# Side-chain swaps in a minibinder against a Bradyrhizobium TerB-C domain-containing protein

The target was a TerB-C domain-containing protein from an unclassified Bradyrhizobium, possibly just one domain of it, and the binder was a 74-residue minibinder.

Target sequence: MLTWEGLDRPYTELVQLLEQRGSMPRSEFDRHARDIGLLPDGAIERINDWSFDRFDDALIEDGDVVVLAPHLRGRLSEMKDKAA

Starting binder sequence: MIRRLSRRRVEYLLAKIDLAERDPDKVDGIVASLFRVFRRAGVPAMASSAGEPTTPEDQRRYFRRARAYLRALA

The site on the target was strongly acidic. Its helices contributed Asp41, Glu45, Asp49 and Asp53, along with Gly42, Asn48, the aromatic Phe52 and the basic Arg26 and Arg46. Its loops added Asp56, Asp57, Ala58 and Asp62. The starting binder faced this surface with Ser6 in a loop, Arg8, Arg9, Tyr12 and Lys16 on helix 1, and Lys26, Ile30, Ser33, Arg36 and Arg40 on helix 2.

All structures and binding effects here were computed, and none is an experimental measurement. Each step made one or more swaps in the template, meaning the best design up to that point, and was compared with it.

## Step 1: p.Lys16Val

With p.Lys16Val on helix 1, predicted affinity decreased sharply. The binder's Lys16 had lain against the target's Glu45 and formed salt bridges with Glu45 and Asp62. Valine, short and uncharged, only grazed Glu45. The binder's Lys26 picked up a salt bridge to Asp62, but this apparently could not replace a long, positive side chain at position 16. The starting design remained the template.

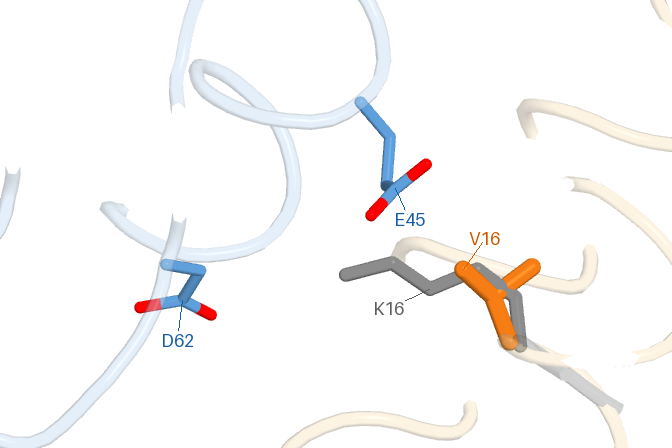
The p.Lys16Val swap beside the target's Glu45 and Asp62, with the old side chain in gray, the new one in orange and target residues in blue. Here and below, any dashes link polar atoms that lie close in one sampled model; some don't hold up in repeat predictions, and the text doesn't count them.

## Step 2: p.Arg8Glu + p.Arg40Gln

The pair p.Arg8Glu + p.Arg40Gln was predicted to destabilize the complex severely. On helix 1, Arg8 had rested on the target's Phe52 and Asp57 and paired its charge with Asp57. Glutamate lost these contacts and put a negative charge near the target's Asp56. On helix 2, Gln40 hardly reached the target's Asp53, the former salt-bridge partner of Arg40, and the binder's Ile30 also came away from Glu45.

Either swap could have been costly on so acidic a surface, and their shares could not be separated. Neither was kept.

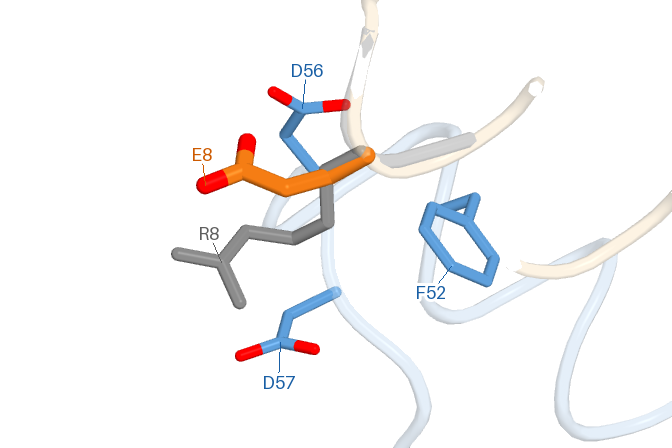
The p.Arg8Glu swap with the target's Phe52, Asp56 and Asp57.

## Step 3: p.Arg8Lys + p.Arg40Lys

Combining p.Arg8Lys + p.Arg40Lys was computed to be favorable. Like the arginine before it, the binder's Lys8 lay against the target's Phe52 and Asp57 and formed a salt bridge with Asp57. Lys40 likewise preserved the bridge to Asp53.

Lysine carries the same charge as arginine on a smaller end group, which plausibly explains why the pairings survived. The unchanged contacts did not explain the gain, however, and neither swap could be credited alone. Both entered the template.

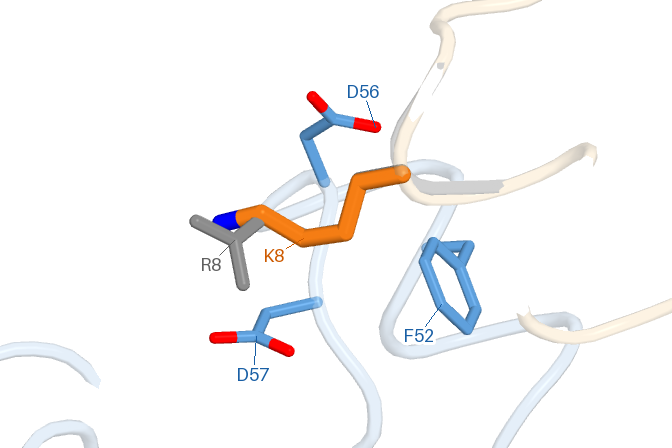
The p.Arg8Lys swap with the target's Phe52, Asp56 and Asp57.

## Step 4: p.Lys8Ala + p.Glu52Pro

Predicted affinity fell steeply with p.Lys8Ala + p.Glu52Pro. Alanine at position 8 gave up the salt bridge and packing with the target's Asp57 and merely brushed Phe52 and Asp56. The binder's own residue 52, in a loop, made no lasting target contact as either glutamate or proline.

The shortened side chain offered the more direct explanation, although proline restricts the backbone and might have disturbed the loop. The template was unchanged.

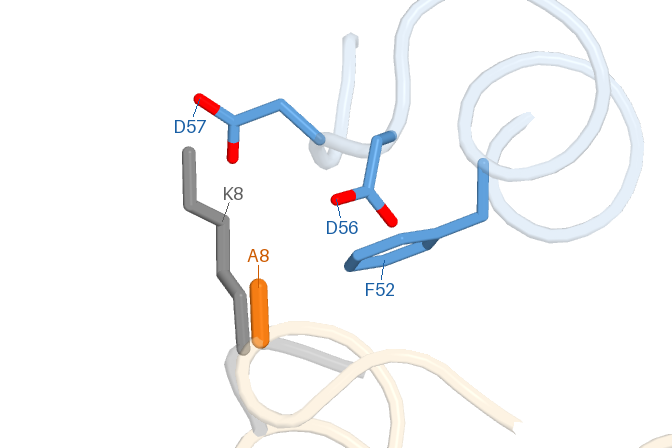
The p.Lys8Ala swap with the target's Phe52, Asp56 and Asp57.

## Step 5: p.Arg9Val + p.Lys40Glu

The swaps p.Arg9Val + p.Lys40Glu were computed to be highly unfavorable, and the binder could no longer be placed reliably on the target. In the template, Arg9 on helix 1 had formed salt bridges with the target's Asp49 and Asp53, hydrogen-bonded to the backbone of Asp49 and leaned on Phe52. Lys40 had also paired with Asp53.

Valine cannot supply those polar interactions, and glutamate would be expected to repel Asp53. Without a trustworthy pose, these remained chemical inferences. Both swaps were dropped.

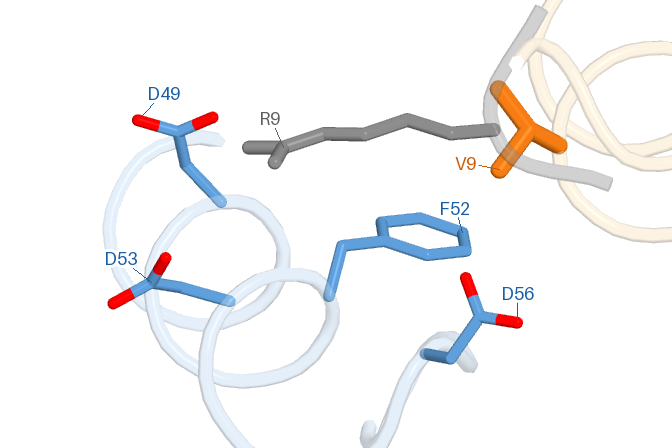
The p.Arg9Val swap with the target's Asp49, Phe52, Asp53 and Asp56.

## Step 6: p.Arg9Ala

On its own, p.Arg9Ala caused a large decrease in predicted affinity and again left the binding pose uncertain. This time the loss could be assigned to the binder's position 9. Arginine combines a long stem, which had packed against the target's Phe52, with a charged head that had engaged Asp49 and Asp53. Alanine offers neither, so Arg9 probably served as an anchor. It stayed in the template.

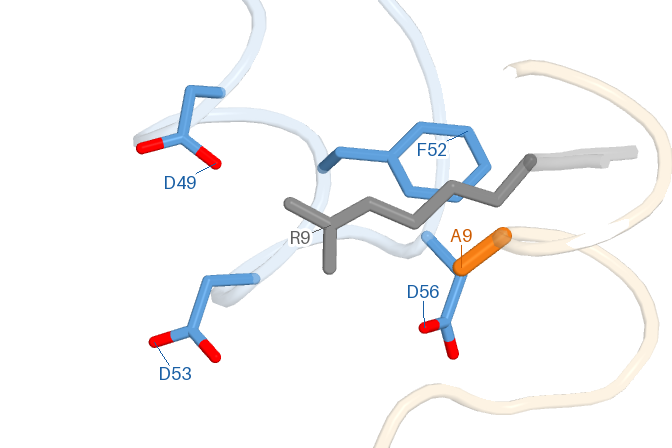
The p.Arg9Ala swap with the target's Asp49, Phe52, Asp53 and Asp56.

## Step 7: p.Lys16Glu + p.Ser33Ala

Together, p.Lys16Glu + p.Ser33Ala were predicted to destabilize the complex greatly. The binder's Glu16 set a like charge beside the target's Glu45, where lysine had bridged to Glu45 and Asp62. On helix 2, Ala33 lacked the hydroxyl with which serine had hydrogen-bonded to Asp49, and it made only glancing contact with Glu45.

Nearby, the binder's Arg36 gained packing on Asp49 and Lys40 gained a salt bridge to it, while Lys26 stopped packing on Asp41. The result agreed with step 1 in suggesting that position 16 needed a positive charge, but the cost of losing Ser33 was not isolated. The pair was discarded.

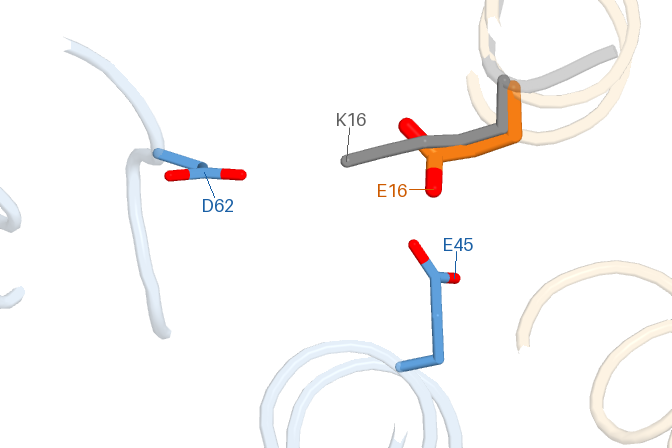
The p.Lys16Glu swap with the target's Glu45 and Asp62.

## Step 8: p.Asp25Ala

Predicted affinity was essentially unchanged by p.Asp25Ala. This helix 2 position only skimmed the target's Asp41 with either side chain, although the neighboring binder residue Lys26 gained a salt bridge to Asp62. Removing a negative charge might seem helpful against an acidic target, but this one was probably too peripheral to matter. The template kept Asp25.

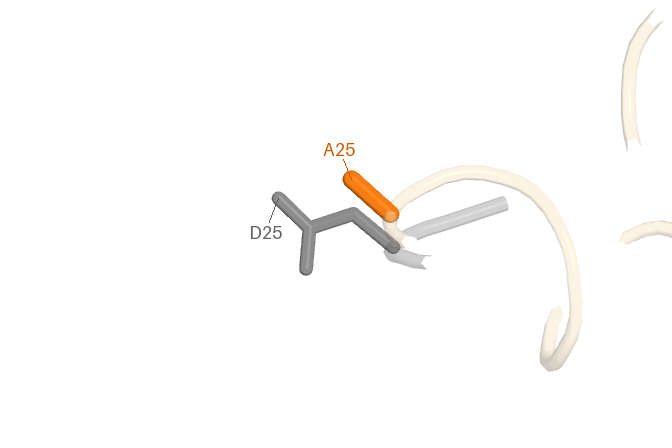
The p.Asp25Ala swap, with no target residue near enough to be drawn.

## Step 9: p.Lys16Arg

The swap p.Lys16Arg increased predicted affinity. The binder's Arg16 maintained the salt bridges with the target's Glu45 and Asp62, though it no longer packed on Glu45. Elsewhere, Arg9 lost its salt bridge to Asp49, and the binder's Tyr12 lost its hydrogen bond to Glu45 and its packing on Asn48.

These contact losses did not account for an improvement. One possibility was that arginine's broad guanidinium group spanned the neighboring carboxylates better than lysine's amine, which would also fit the poor showing of valine and glutamate here. Arg16 joined Lys8 and Lys40 in the template.

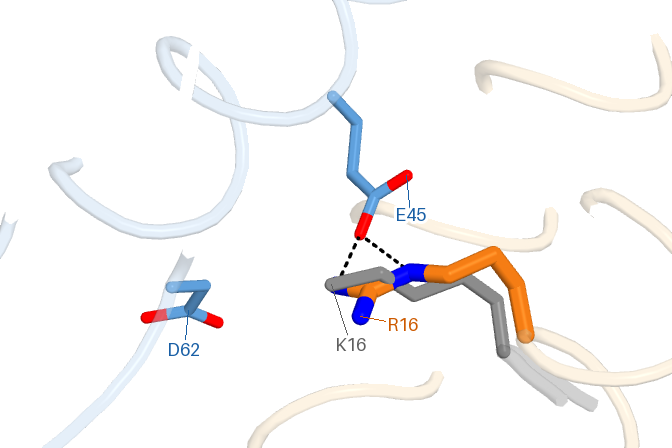
The p.Lys16Arg swap with the target's Glu45 and Asp62.

## Step 10: p.Lys26Arg

The effect of p.Lys26Arg was computed to be about neutral. On helix 2, lysine had packed and formed a salt bridge with the target's Asp41 while sitting near the like charge of the target's Arg26. Arginine retained all of this and added salt bridges to Glu45 and Asp62.

Those acids were already paired with the binder's Arg16, so another partner may have added little. Extra salt bridges did not guarantee higher predicted affinity, and the template kept Lys26.

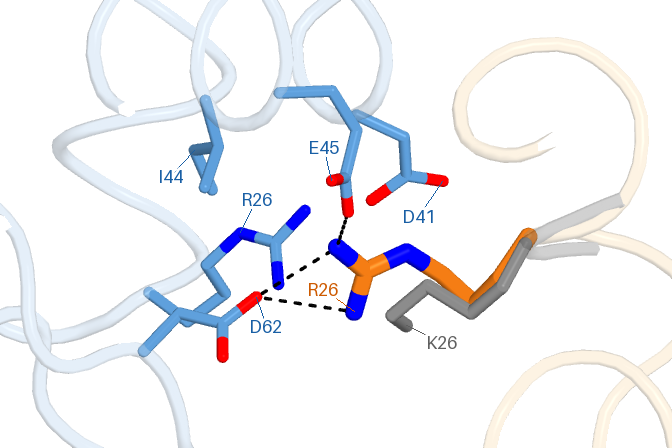
The binder's p.Lys26Arg swap with the target's Arg26, Asp41, Ile44, Glu45 and Asp62.

## Step 11: p.Asp23Asn + p.Ser49Gln

With p.Asp23Asn + p.Ser49Gln, the predicted stability of the complex stayed about the same. Both binder positions lay in loops and had no persistent target contact before or after. The binder's Lys26 gained a salt bridge to the target's Asp62 and lost its packing on Asp41. Exchanging polar residues outside the interface appeared to be tolerated here, but neither swap was carried forward.

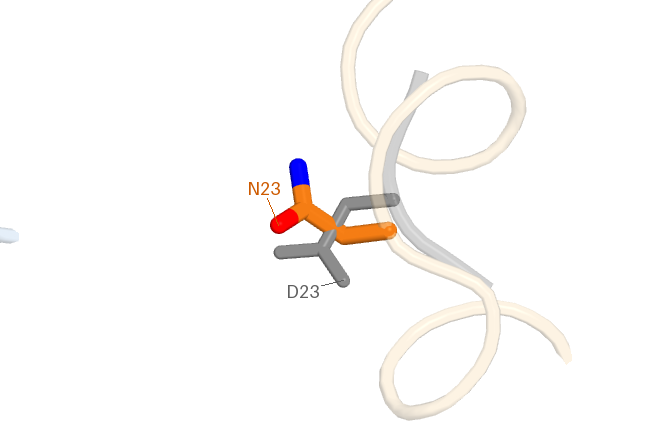
The p.Asp23Asn swap, with no target residue close enough to be shown.

## Step 12: p.Asp23Asn + p.Ala66Val

Predicted affinity decreased with p.Asp23Asn + p.Ala66Val. Neither the binder's loop position 23 nor position 66 on helix 3 contacted the target steadily, and Lys26 shifted its contacts just as in step 11.

Because p.Asp23Asn had been tolerated in that step, p.Ala66Val was the likelier cause, although it was not tested alone. Valine is branched and suits a helix less well than alanine, so the effect may have arisen within the binder's fold. The template stood.

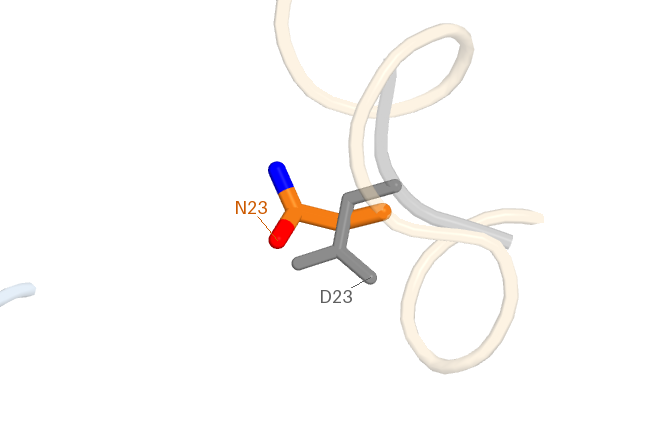
The p.Asp23Asn swap, drawn without target residues because none lies nearby.

## Step 13: p.Tyr12Glu + p.Asp25Ser

The combination p.Tyr12Glu + p.Asp25Ser was computed to be strongly unfavorable. On helix 1, Tyr12 had hydrogen-bonded to the target's Asn48 and rested against Phe52 and Ala58. Glutamate retained only the packing on Phe52, while Ser25 lost the faint contact with Asp41.

The surrounding interface also rearranged. The binder's Arg9 and Arg16 gained salt bridges to Asp49, but Arg9 lost its bridge to Asp53 and its hydrogen bond to the Asp49 backbone, and Lys8 stopped packing on Asp57. Since position 25 had tolerated alanine, the likelier cause was trading an aromatic ring for a negative charge among the target's acids. Neither swap was adopted.

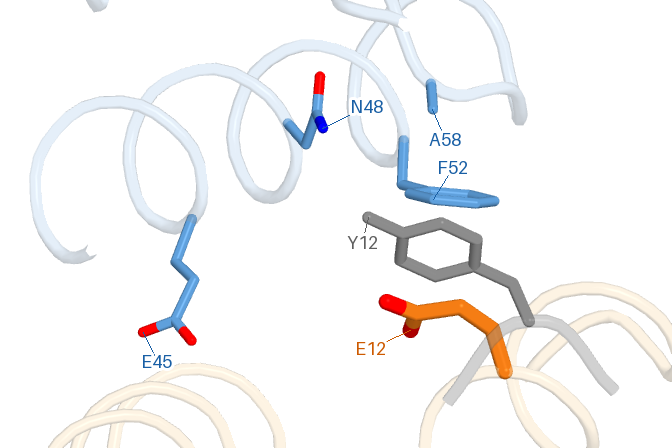
The p.Tyr12Glu swap with the target's Glu45, Asn48, Phe52 and Ala58.

## Step 14: p.Ala66Ser

The single swap p.Ala66Ser was predicted to destabilize the complex. Neither side chain made steady contact with the target, so the interface offered no explanation. Serine, like valine in step 12, favors helices less than alanine does, suggesting that Ala66 supported helix 3 or its packing within the binder. Alanine was retained.

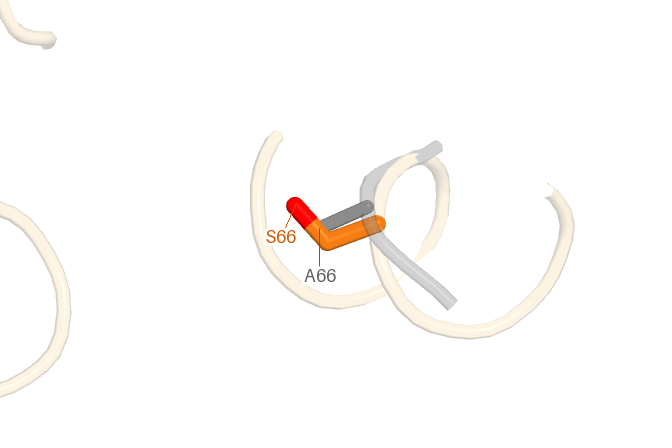
The p.Ala66Ser swap, with no target residue within drawing range.

## Step 15: p.Lys8Ala + p.Met46Leu

A large drop in predicted affinity followed p.Lys8Ala + p.Met46Leu. Alanine again removed the packing and salt bridge between the binder's Lys8 and the target's Asp57, leaving only light contact with Phe52 and Asp56. The binder's loop residue 46 had no stable target contact as methionine or leucine.

Position 8 had now been cut to alanine alongside different loop swaps with similar results, which pointed to the shared swap without fully isolating it. The template was left as it was.

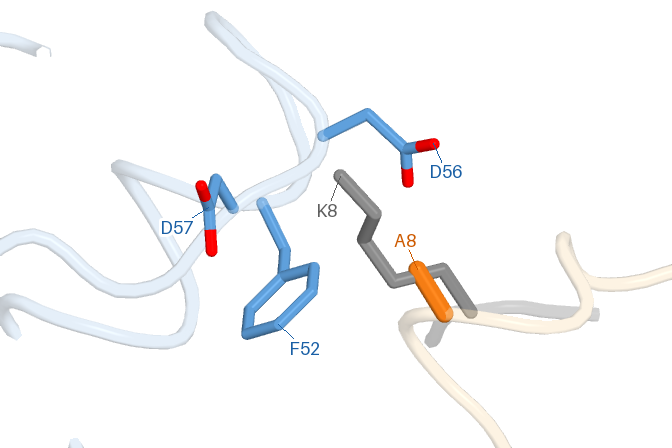
The p.Lys8Ala swap next to the target's Phe52, Asp56 and Asp57.

## Step 16: p.Lys8Tyr

Introducing p.Lys8Tyr left predicted affinity roughly level. The binder's Lys8 had packed on the target's Asp57 and formed a salt bridge with it. Tyrosine replaced the bridge with a hydrogen bond and spread its packing over Phe52, Asp56 and Asp57.

A positive charge was therefore not essential here in the model. Broader packing and a hydrogen bond apparently compensated for it, which neither alanine nor glutamate had supplied. With no clear gain, the template kept Lys8.

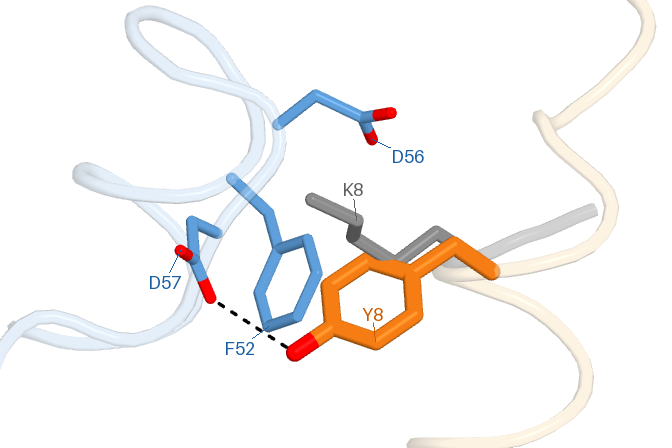
The p.Lys8Tyr swap with the target's Phe52, Asp56 and Asp57.

## The final design

The best design overall was the template from step 9, carrying p.Arg8Lys + p.Lys16Arg + p.Arg40Lys. Its predicted affinity was much higher than that of the starting binder, and its interface was modelled with confidence.

Final binder sequence: MIRRLSRKRVEYLLARIDLAERDPDKVDGIVASLFRVFRKAGVPAMASSAGEPTTPEDQRRYFRRARAYLRALA

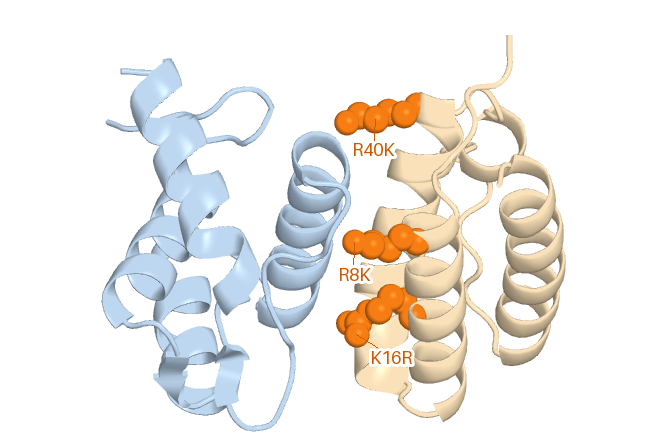
The whole final complex, with the target in pale blue, the binder in pale orange and the side chains that differ from the start as orange spheres.

## What the predictions favored for this target

The predictions favored long, positive side chains facing the target's acids, with aromatic packing among them. On the binder's helix 1, position 9 called for arginine, engaging the target's Asp53, Phe52 and Asp49 backbone. Position 16 did best with arginine between Glu45 and Asp62. Position 12 appeared to need tyrosine's ring and hydroxyl against Phe52, Ala58 and Asn48. Position 8 favored a side chain able to pack on and bond to Asp57, with lysine and tyrosine performing alike.

On helix 2, lysine at position 40 paired with the target's Asp53, and either lysine or arginine at position 26 served Asp41. The final model also placed the binder's Ile30 against Glu45, Ser33 and Arg36 at Asp49, and the loop residue Ser6 at Asp56, though none of these was tested alone.

The predictions argued against small, nonpolar side chains at binder positions 8, 9 and 16, and every design with glutamate at 8, 12, 16 or 40 fared far worse, always alongside another swap. They also favored keeping Ala66, despite its lack of target contact. Removing peripheral acids brought no computed benefit, whereas the gains came from choosing between lysine and arginine where a positive charge already met the target.